Q: The target is a TfoX N-terminal domain-containing protein: MAVSPEQIEWAKEVFADVPGVTTKKMFGGLSLYSEGTIFAIIGPDEELLLKARDDLAEELQAEGCTQWVYDGHKDKKPTAMPYWTLPDSAMDDPEEAARWARKSLDQNG

The starting minibinder is: QKDLMKLIFFILMLVESELEELGLPKEIKKKFDKFIENEEKLKKDFKGMTEEEIEEVIRQYFFN

A: All structures and outcomes here are computed, not measured, with each effect judged by comparing predicted interfaces.

Q: In the binder, Met5 touches target Phe27, Phe10 lies against target Trp68, Tyr70, His73, Thr79 and Met81, and Glu51 pairs with target Lys76. Do p.Met5Phe, p.Phe10Asp and p.Glu51Arg weaken binding?

A: Yes, in the prediction they do, so the start remains the reference. Asp10 keeps only Trp68 and Tyr70, and Arg51 loses the salt bridge. A small, charged side chain probably suits that aromatic patch poorly.

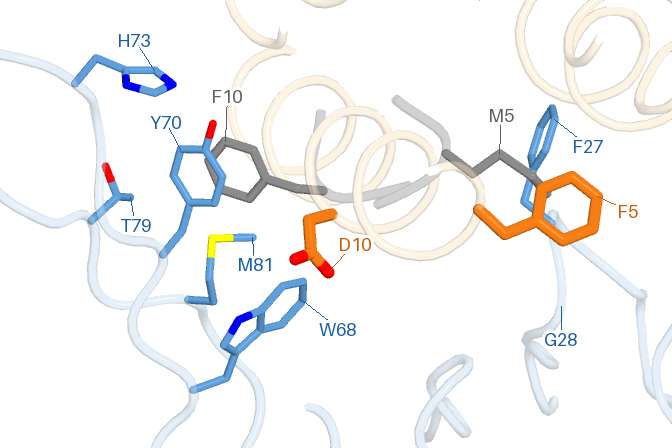
Mutations p.Phe10Asp and p.Met5Phe, old side chains gray and new orange, with target residues including Phe27, Trp68 and Tyr70 in blue. Dashes in these pictures mark polar contacts in a single prediction; the text follows the consensus of the predictions, so the two can differ.

Q: Ile8 touches target Phe27, Phe9 nestles among target Met26, Ile41 and Trp68, and Lys29 grazes the target. Explain what p.Ile8Asp, p.Phe9Val and p.Lys29Tyr do to binding.

A: They greatly impair predicted binding, leaving no reliable placement. Lost hydrophobic packing is a plausible cause.

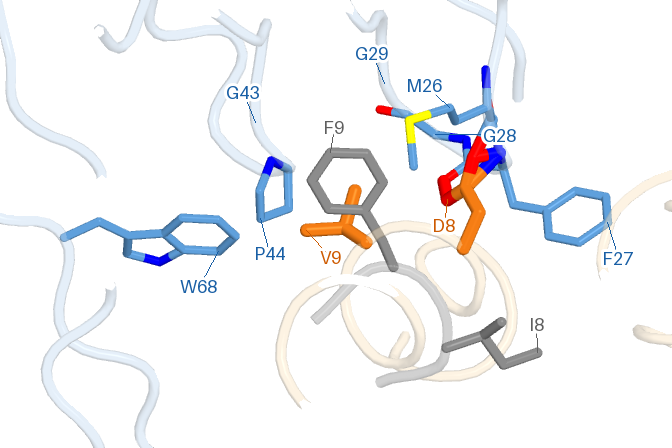
Mutations p.Phe9Val and p.Ile8Asp with target Met26, Phe27 and Trp68.

Q: Met5 and Leu42 touch target Phe27, and Ser17 hydrogen-bonds to target Arg53. Are p.Met5Glu, p.Ser17Asp and p.Leu42Ile likely to strengthen binding?

A: Yes, that is predicted, and this design becomes the reference. Glu5 and Ile42 still touch Phe27, while Asp17 forms salt bridges with target Lys51 and Arg53. That charge match may explain the gain, though no mutation is tested alone.

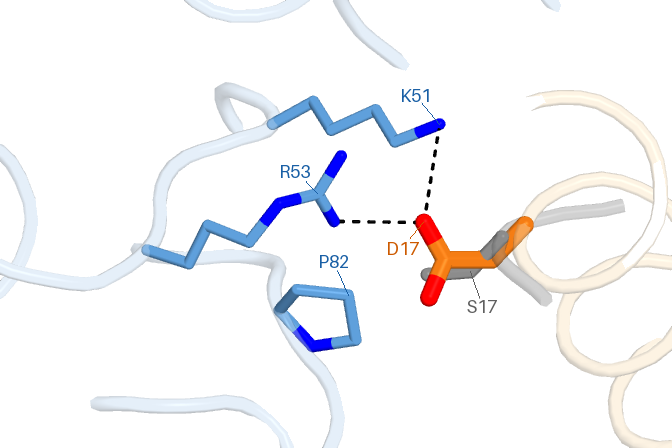
Mutation p.Ser17Asp with target Lys51, Arg53 and Pro82.

Q: Leu7 touches target Tyr70, Met13 meets target Trp68 and Tyr83, and Glu39 hydrogen-bonds to the backbone of target Phe27. Do p.Leu7Phe, p.Met13Tyr and p.Glu39Val weaken binding?

A: Yes, predicted binding falls sharply, and the binder's position becomes uncertain. The rings may crowd the interface, and valine's side chain cannot hydrogen-bond.

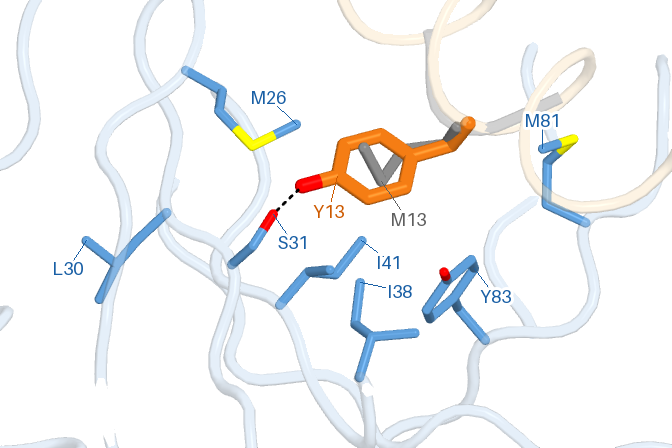
Mutation p.Met13Tyr with target Met26, Ile41 and Tyr83.

Q: Phe10 fills the aromatic patch, while Lys29 and loop residue Gly48 make little target contact. What do p.Phe10Pro, p.Lys29Leu and p.Gly48Asn do?

A: They severely impair modelled binding, and no dependable complex emerges. Proline removes the ring and probably disrupts the first helix.

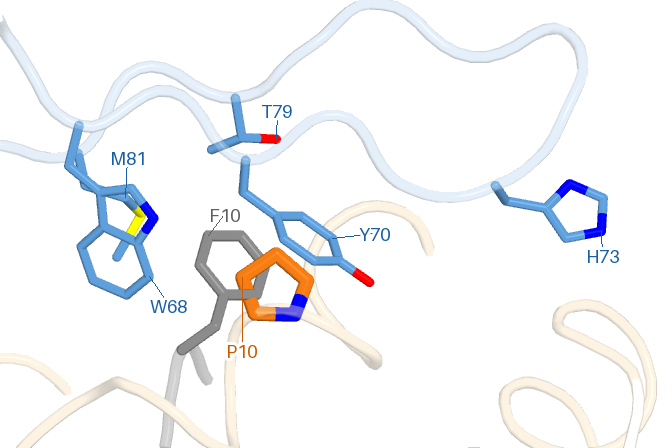
Mutation p.Phe10Pro with target Trp68, Tyr70 and His73.

Q: Lys6 pairs with target Asp45, Asp33 pairs with target Lys24, and Phe9 sits by target Ile41. Are p.Lys6Tyr, p.Phe9Trp and p.Asp33Gln likely to strengthen binding?

A: No, they are predicted to weaken it. Tyr6 reaches target Trp68 and Tyr70, and Trp9 keeps phenylalanine's partners, but this apparently cannot repay the lost salt bridges.

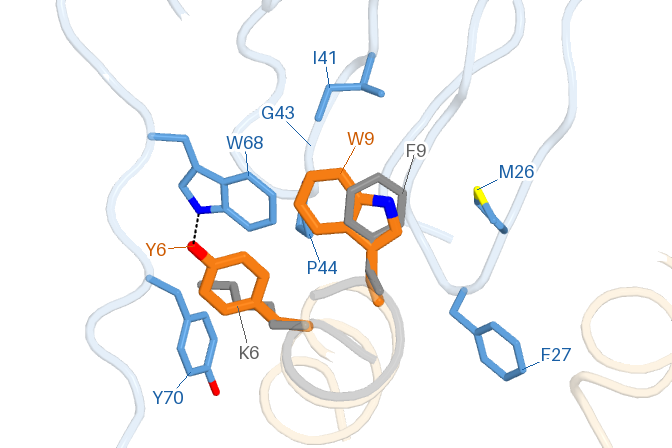
Mutations p.Phe9Trp and p.Lys6Tyr with target Pro44, Trp68 and Tyr70.

Q: Glu5 touches target Phe27, while Phe10 and Leu14 share target Met81. Do p.Glu5Arg, p.Phe10Gly and p.Leu14Arg weaken binding?

A: Yes, by a large predicted margin. Arg5 reaches target Met1 and Arg14 reaches target Tyr70, but Gly10 hardly meets the aromatic patch. Glycine probably leaves a gap and loosens the helix.

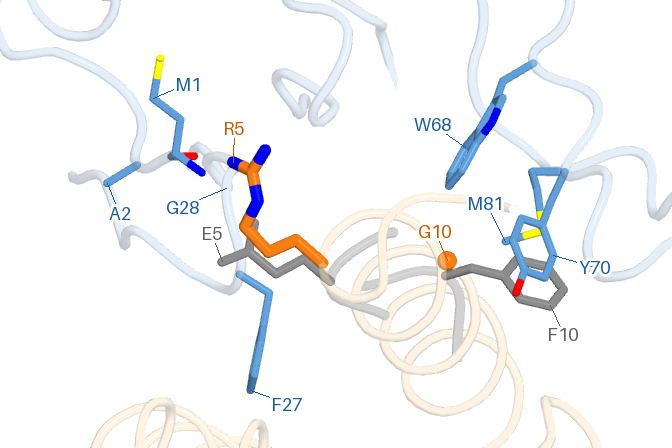
Mutations p.Phe10Gly and p.Glu5Arg with target Met1, Phe27 and Trp68.

Q: Glu5 rests on target Phe27, and Lys6 and Glu51 pair with target Asp45 and Lys76, respectively. Explain what p.Glu5Leu, p.Lys6Ile and p.Glu51Thr do.

A: They greatly impair computed binding, with no trustworthy docking. Removing the charges behind those pairings may be responsible.

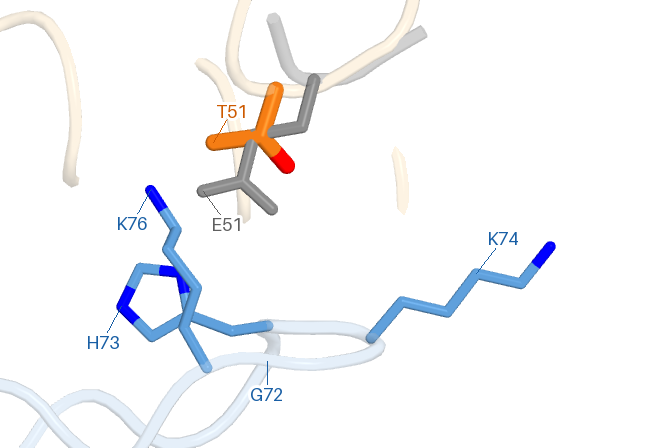
Mutation p.Glu51Thr, overlaid on the reference pose, with target His73 and Lys76.

Q: Lys2 brushes target Met1, Met13 touches target Trp68 and Tyr83, and Glu39 bonds to target Phe27. Are p.Lys2Ile, p.Met13Ile and p.Glu39Val likely to strengthen binding?

A: No, weaker binding is expected. Ile13 adds target Met26 and Met81, but Val39 loses the backbone hydrogen bond, and binder Glu16 loses its salt bridge to target Lys51. These polar losses may outweigh the added packing.

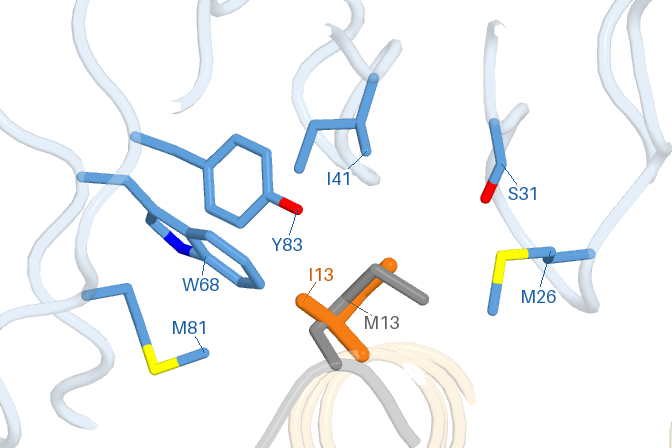
Mutation p.Met13Ile with target Met26, Trp68, Met81 and Tyr83.

Q: Lys6 and Phe9 touch target Pro44, and Glu16 pairs with target Lys51. Do p.Lys6Tyr, p.Phe9Trp and p.Glu16Trp weaken binding?

A: Yes, according to the prediction. Tyr6 and Trp9 add packing, but binder positions 6, 16 and 17 lose salt bridges to target Asp45, Lys51 and Arg53, respectively. Again, bulk seems a poor substitute for paired charges.

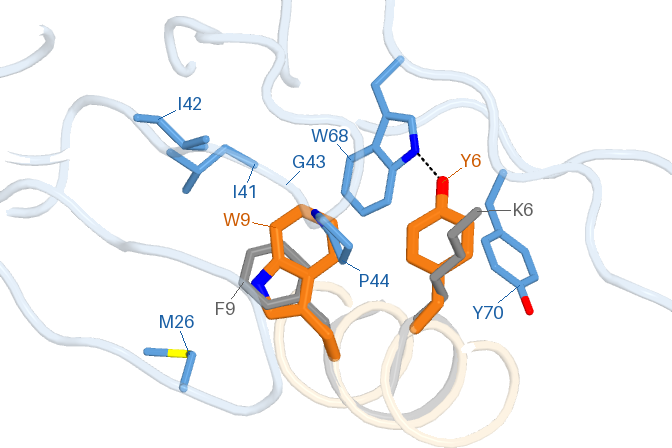
Mutations p.Phe9Trp and p.Lys6Tyr with target Ile42, Pro44 and Trp68.

Q: Leu7 touches target Tyr70, Met13 meets target Trp68 and Tyr83, and Lys29 skims target Gly36. What do p.Leu7Val, p.Met13Ile and p.Lys29Ser do?

A: They leave predicted binding about unchanged, so the reference stays. Val7 only grazes Tyr70, while Ile13 again adds target Met26 and Met81. The mutations may be tolerated, or their effects may cancel.

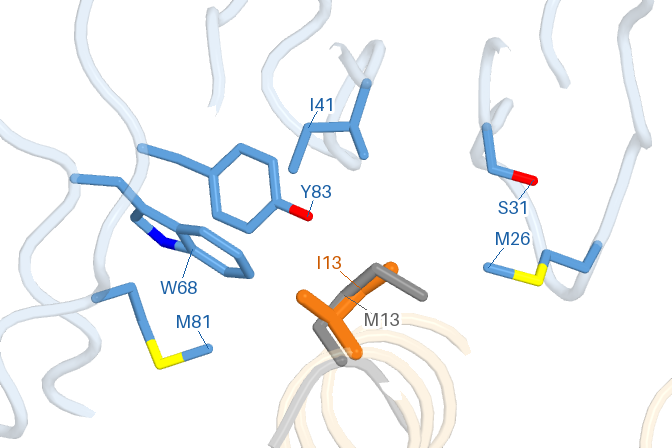
Mutation p.Met13Ile with target Met26, Trp68 and Met81.

Q: Phe10 occupies the aromatic patch, and Phe35 and Glu39 contact target Phe27. Are p.Phe10Ala, p.Phe35Met and p.Glu39Asp likely to strengthen binding?

A: No, modelled binding weakens. Met35 keeps Phe27, but Ala10 loses target His73, Thr79 and Met81, and Asp39 loses the backbone hydrogen bond. Both are probably too short.

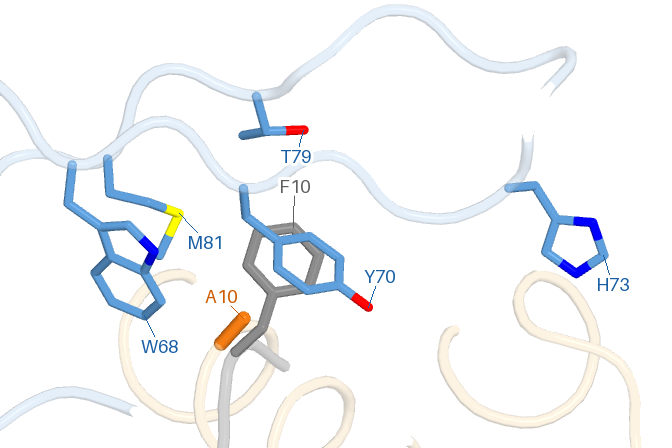
Mutation p.Phe10Ala with target Trp68, Tyr70 and Met81.

Q: Asp17 pairs with target Lys51 and Arg53, while Glu39 and Ile42 contact target Phe27. Do p.Asp17Asn, p.Glu39Arg and p.Ile42Val weaken binding?

A: Yes, they are predicted to. Asn17 has only a hydrogen bond to Arg53. Arg39 and Val42 still touch Phe27, but the backbone bond is gone. This suggests that the acids at 17 and 39 contribute.

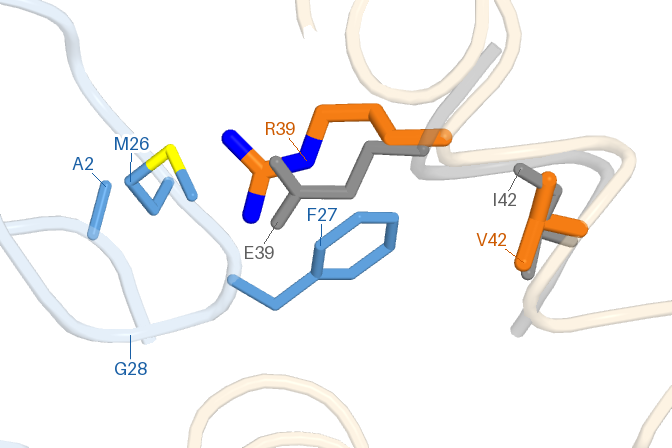
Mutations p.Glu39Arg and p.Ile42Val with target Met26 and Phe27.

Q: Glu5 and Glu39 touch target Phe27, and Glu51 engages target His73 and Lys76. Explain what p.Glu5Pro, p.Glu39Lys and p.Glu51Asp do.

A: They sharply impair predicted binding, leaving the arrangement unresolved. Proline may distort the helix, lysine reverses a charge, and aspartate may not reach its partners.

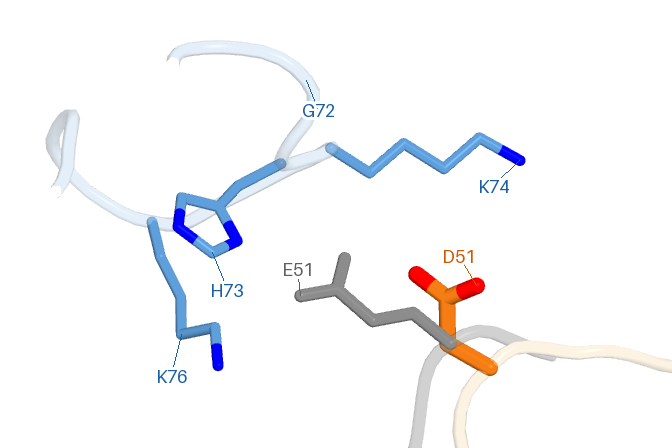
Mutation p.Glu51Asp, overlaid on the reference pose, with target His73 and Lys76.

Q: Glu5 touches target Phe27, Phe10 spans the aromatic patch, and Asp33 pairs with target Lys24. Are p.Glu5Leu, p.Phe10Ile and p.Asp33Trp likely to strengthen binding?

A: No, computed binding drops. Leu5 gains a backbone hydrogen bond with target Gly28, but Trp33 loses the salt bridge and Ile10 misses target His73, Thr79 and Met81. Hydrophobicity alone may not replace the ring.

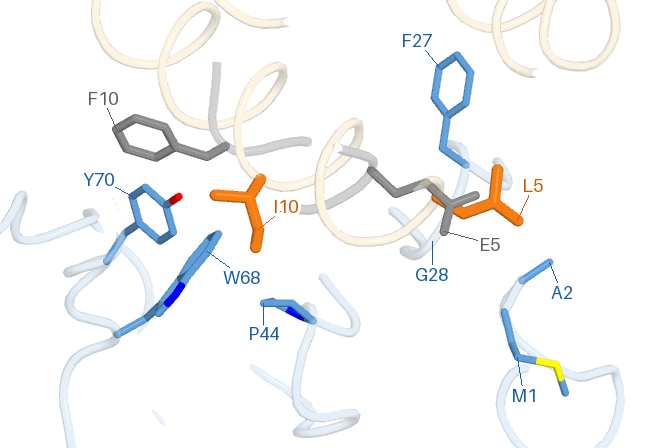
Mutations p.Phe10Ile and p.Glu5Leu with target Phe27, Gly28 and Trp68.

Q: Leu12 touches target Phe27, Leu14 touches target Met81, and Glu51 engages target His73 and Lys76. Do p.Leu12Glu, p.Leu14Ile and p.Glu51Ile weaken binding?

A: Yes, a large loss is predicted, with no convincing bound position. Placing a charge against Phe27 here and removing Glu51's polar contacts could both contribute.

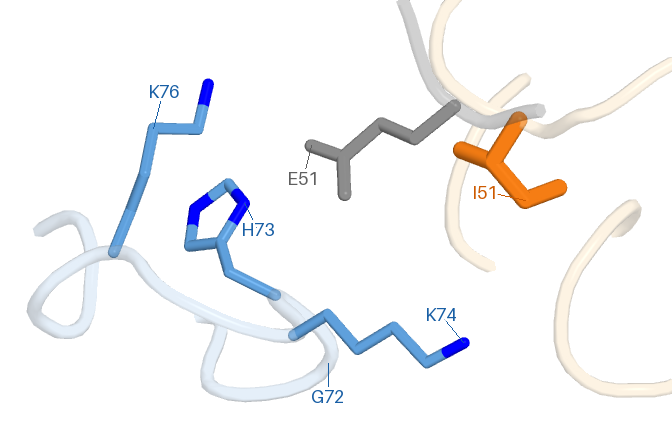
Mutation p.Glu51Ile, overlaid on the reference pose, with target His73 and Lys76.

Q: Leu14 touches target Met81, while binder Glu21 and Asp45 have no steady target contact in the reference. What do p.Leu14Gln, p.Glu21Arg and p.Asp45Glu do?

A: They enhance predicted binding, and this design becomes the reference. Gln14 keeps Met81, Glu45 still lacks a steady partner, and Arg21 sits near the like-charged target Arg53. These contacts do not explain the gain.

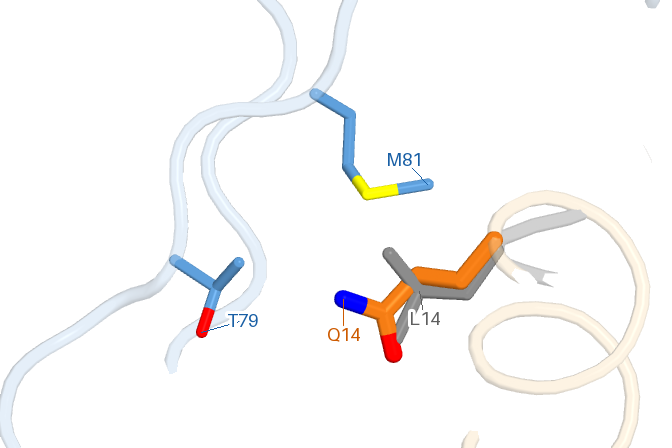
Mutation p.Leu14Gln with target Thr79 and Met81.

Q: Which design is best overall?

A: The predictions favor the one carrying p.Met5Glu, p.Leu14Gln, p.Ser17Asp, p.Glu21Arg, p.Leu42Ile and p.Asp45Glu: QKDLEKLIFFILMQVEDELERLGLPKEIKKKFDKFIENEEKIKKEFKGMTEEEIEEVIRQYFFN

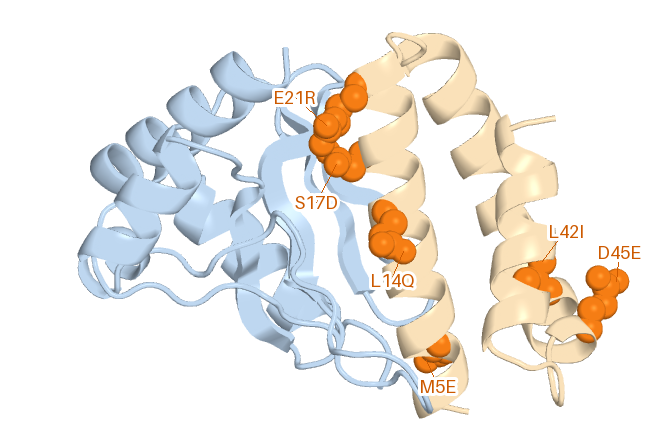
The final complex, target pale blue and binder pale orange, with side chains that differ from the start as orange spheres.

Q: What does this target want from a binder?

A: The predictions favor a hydrophobic center, with binder Phe9 against target Met26, Ile41 and Trp68, and binder Phe10 across the aromatic patch. Binder Ile8, Leu12, Phe35 and Ile42 surround target Phe27, and position 13 appears to accept methionine or isoleucine.

Around this center they favor matched charges: binder Glu16, Asp17 and Glu20 facing the target's Lys51 and Arg53 patch, Lys6 facing target Asp45, Asp33 facing target Lys24, and Glu51 facing target Lys76. Binder Glu39 supplies a hydrogen bond to the target backbone.

They disfavor shrinking Phe10, putting proline in the first helix, and trading salt bridges for bulk. Because the mutations come in groups, each single-position preference remains an inference.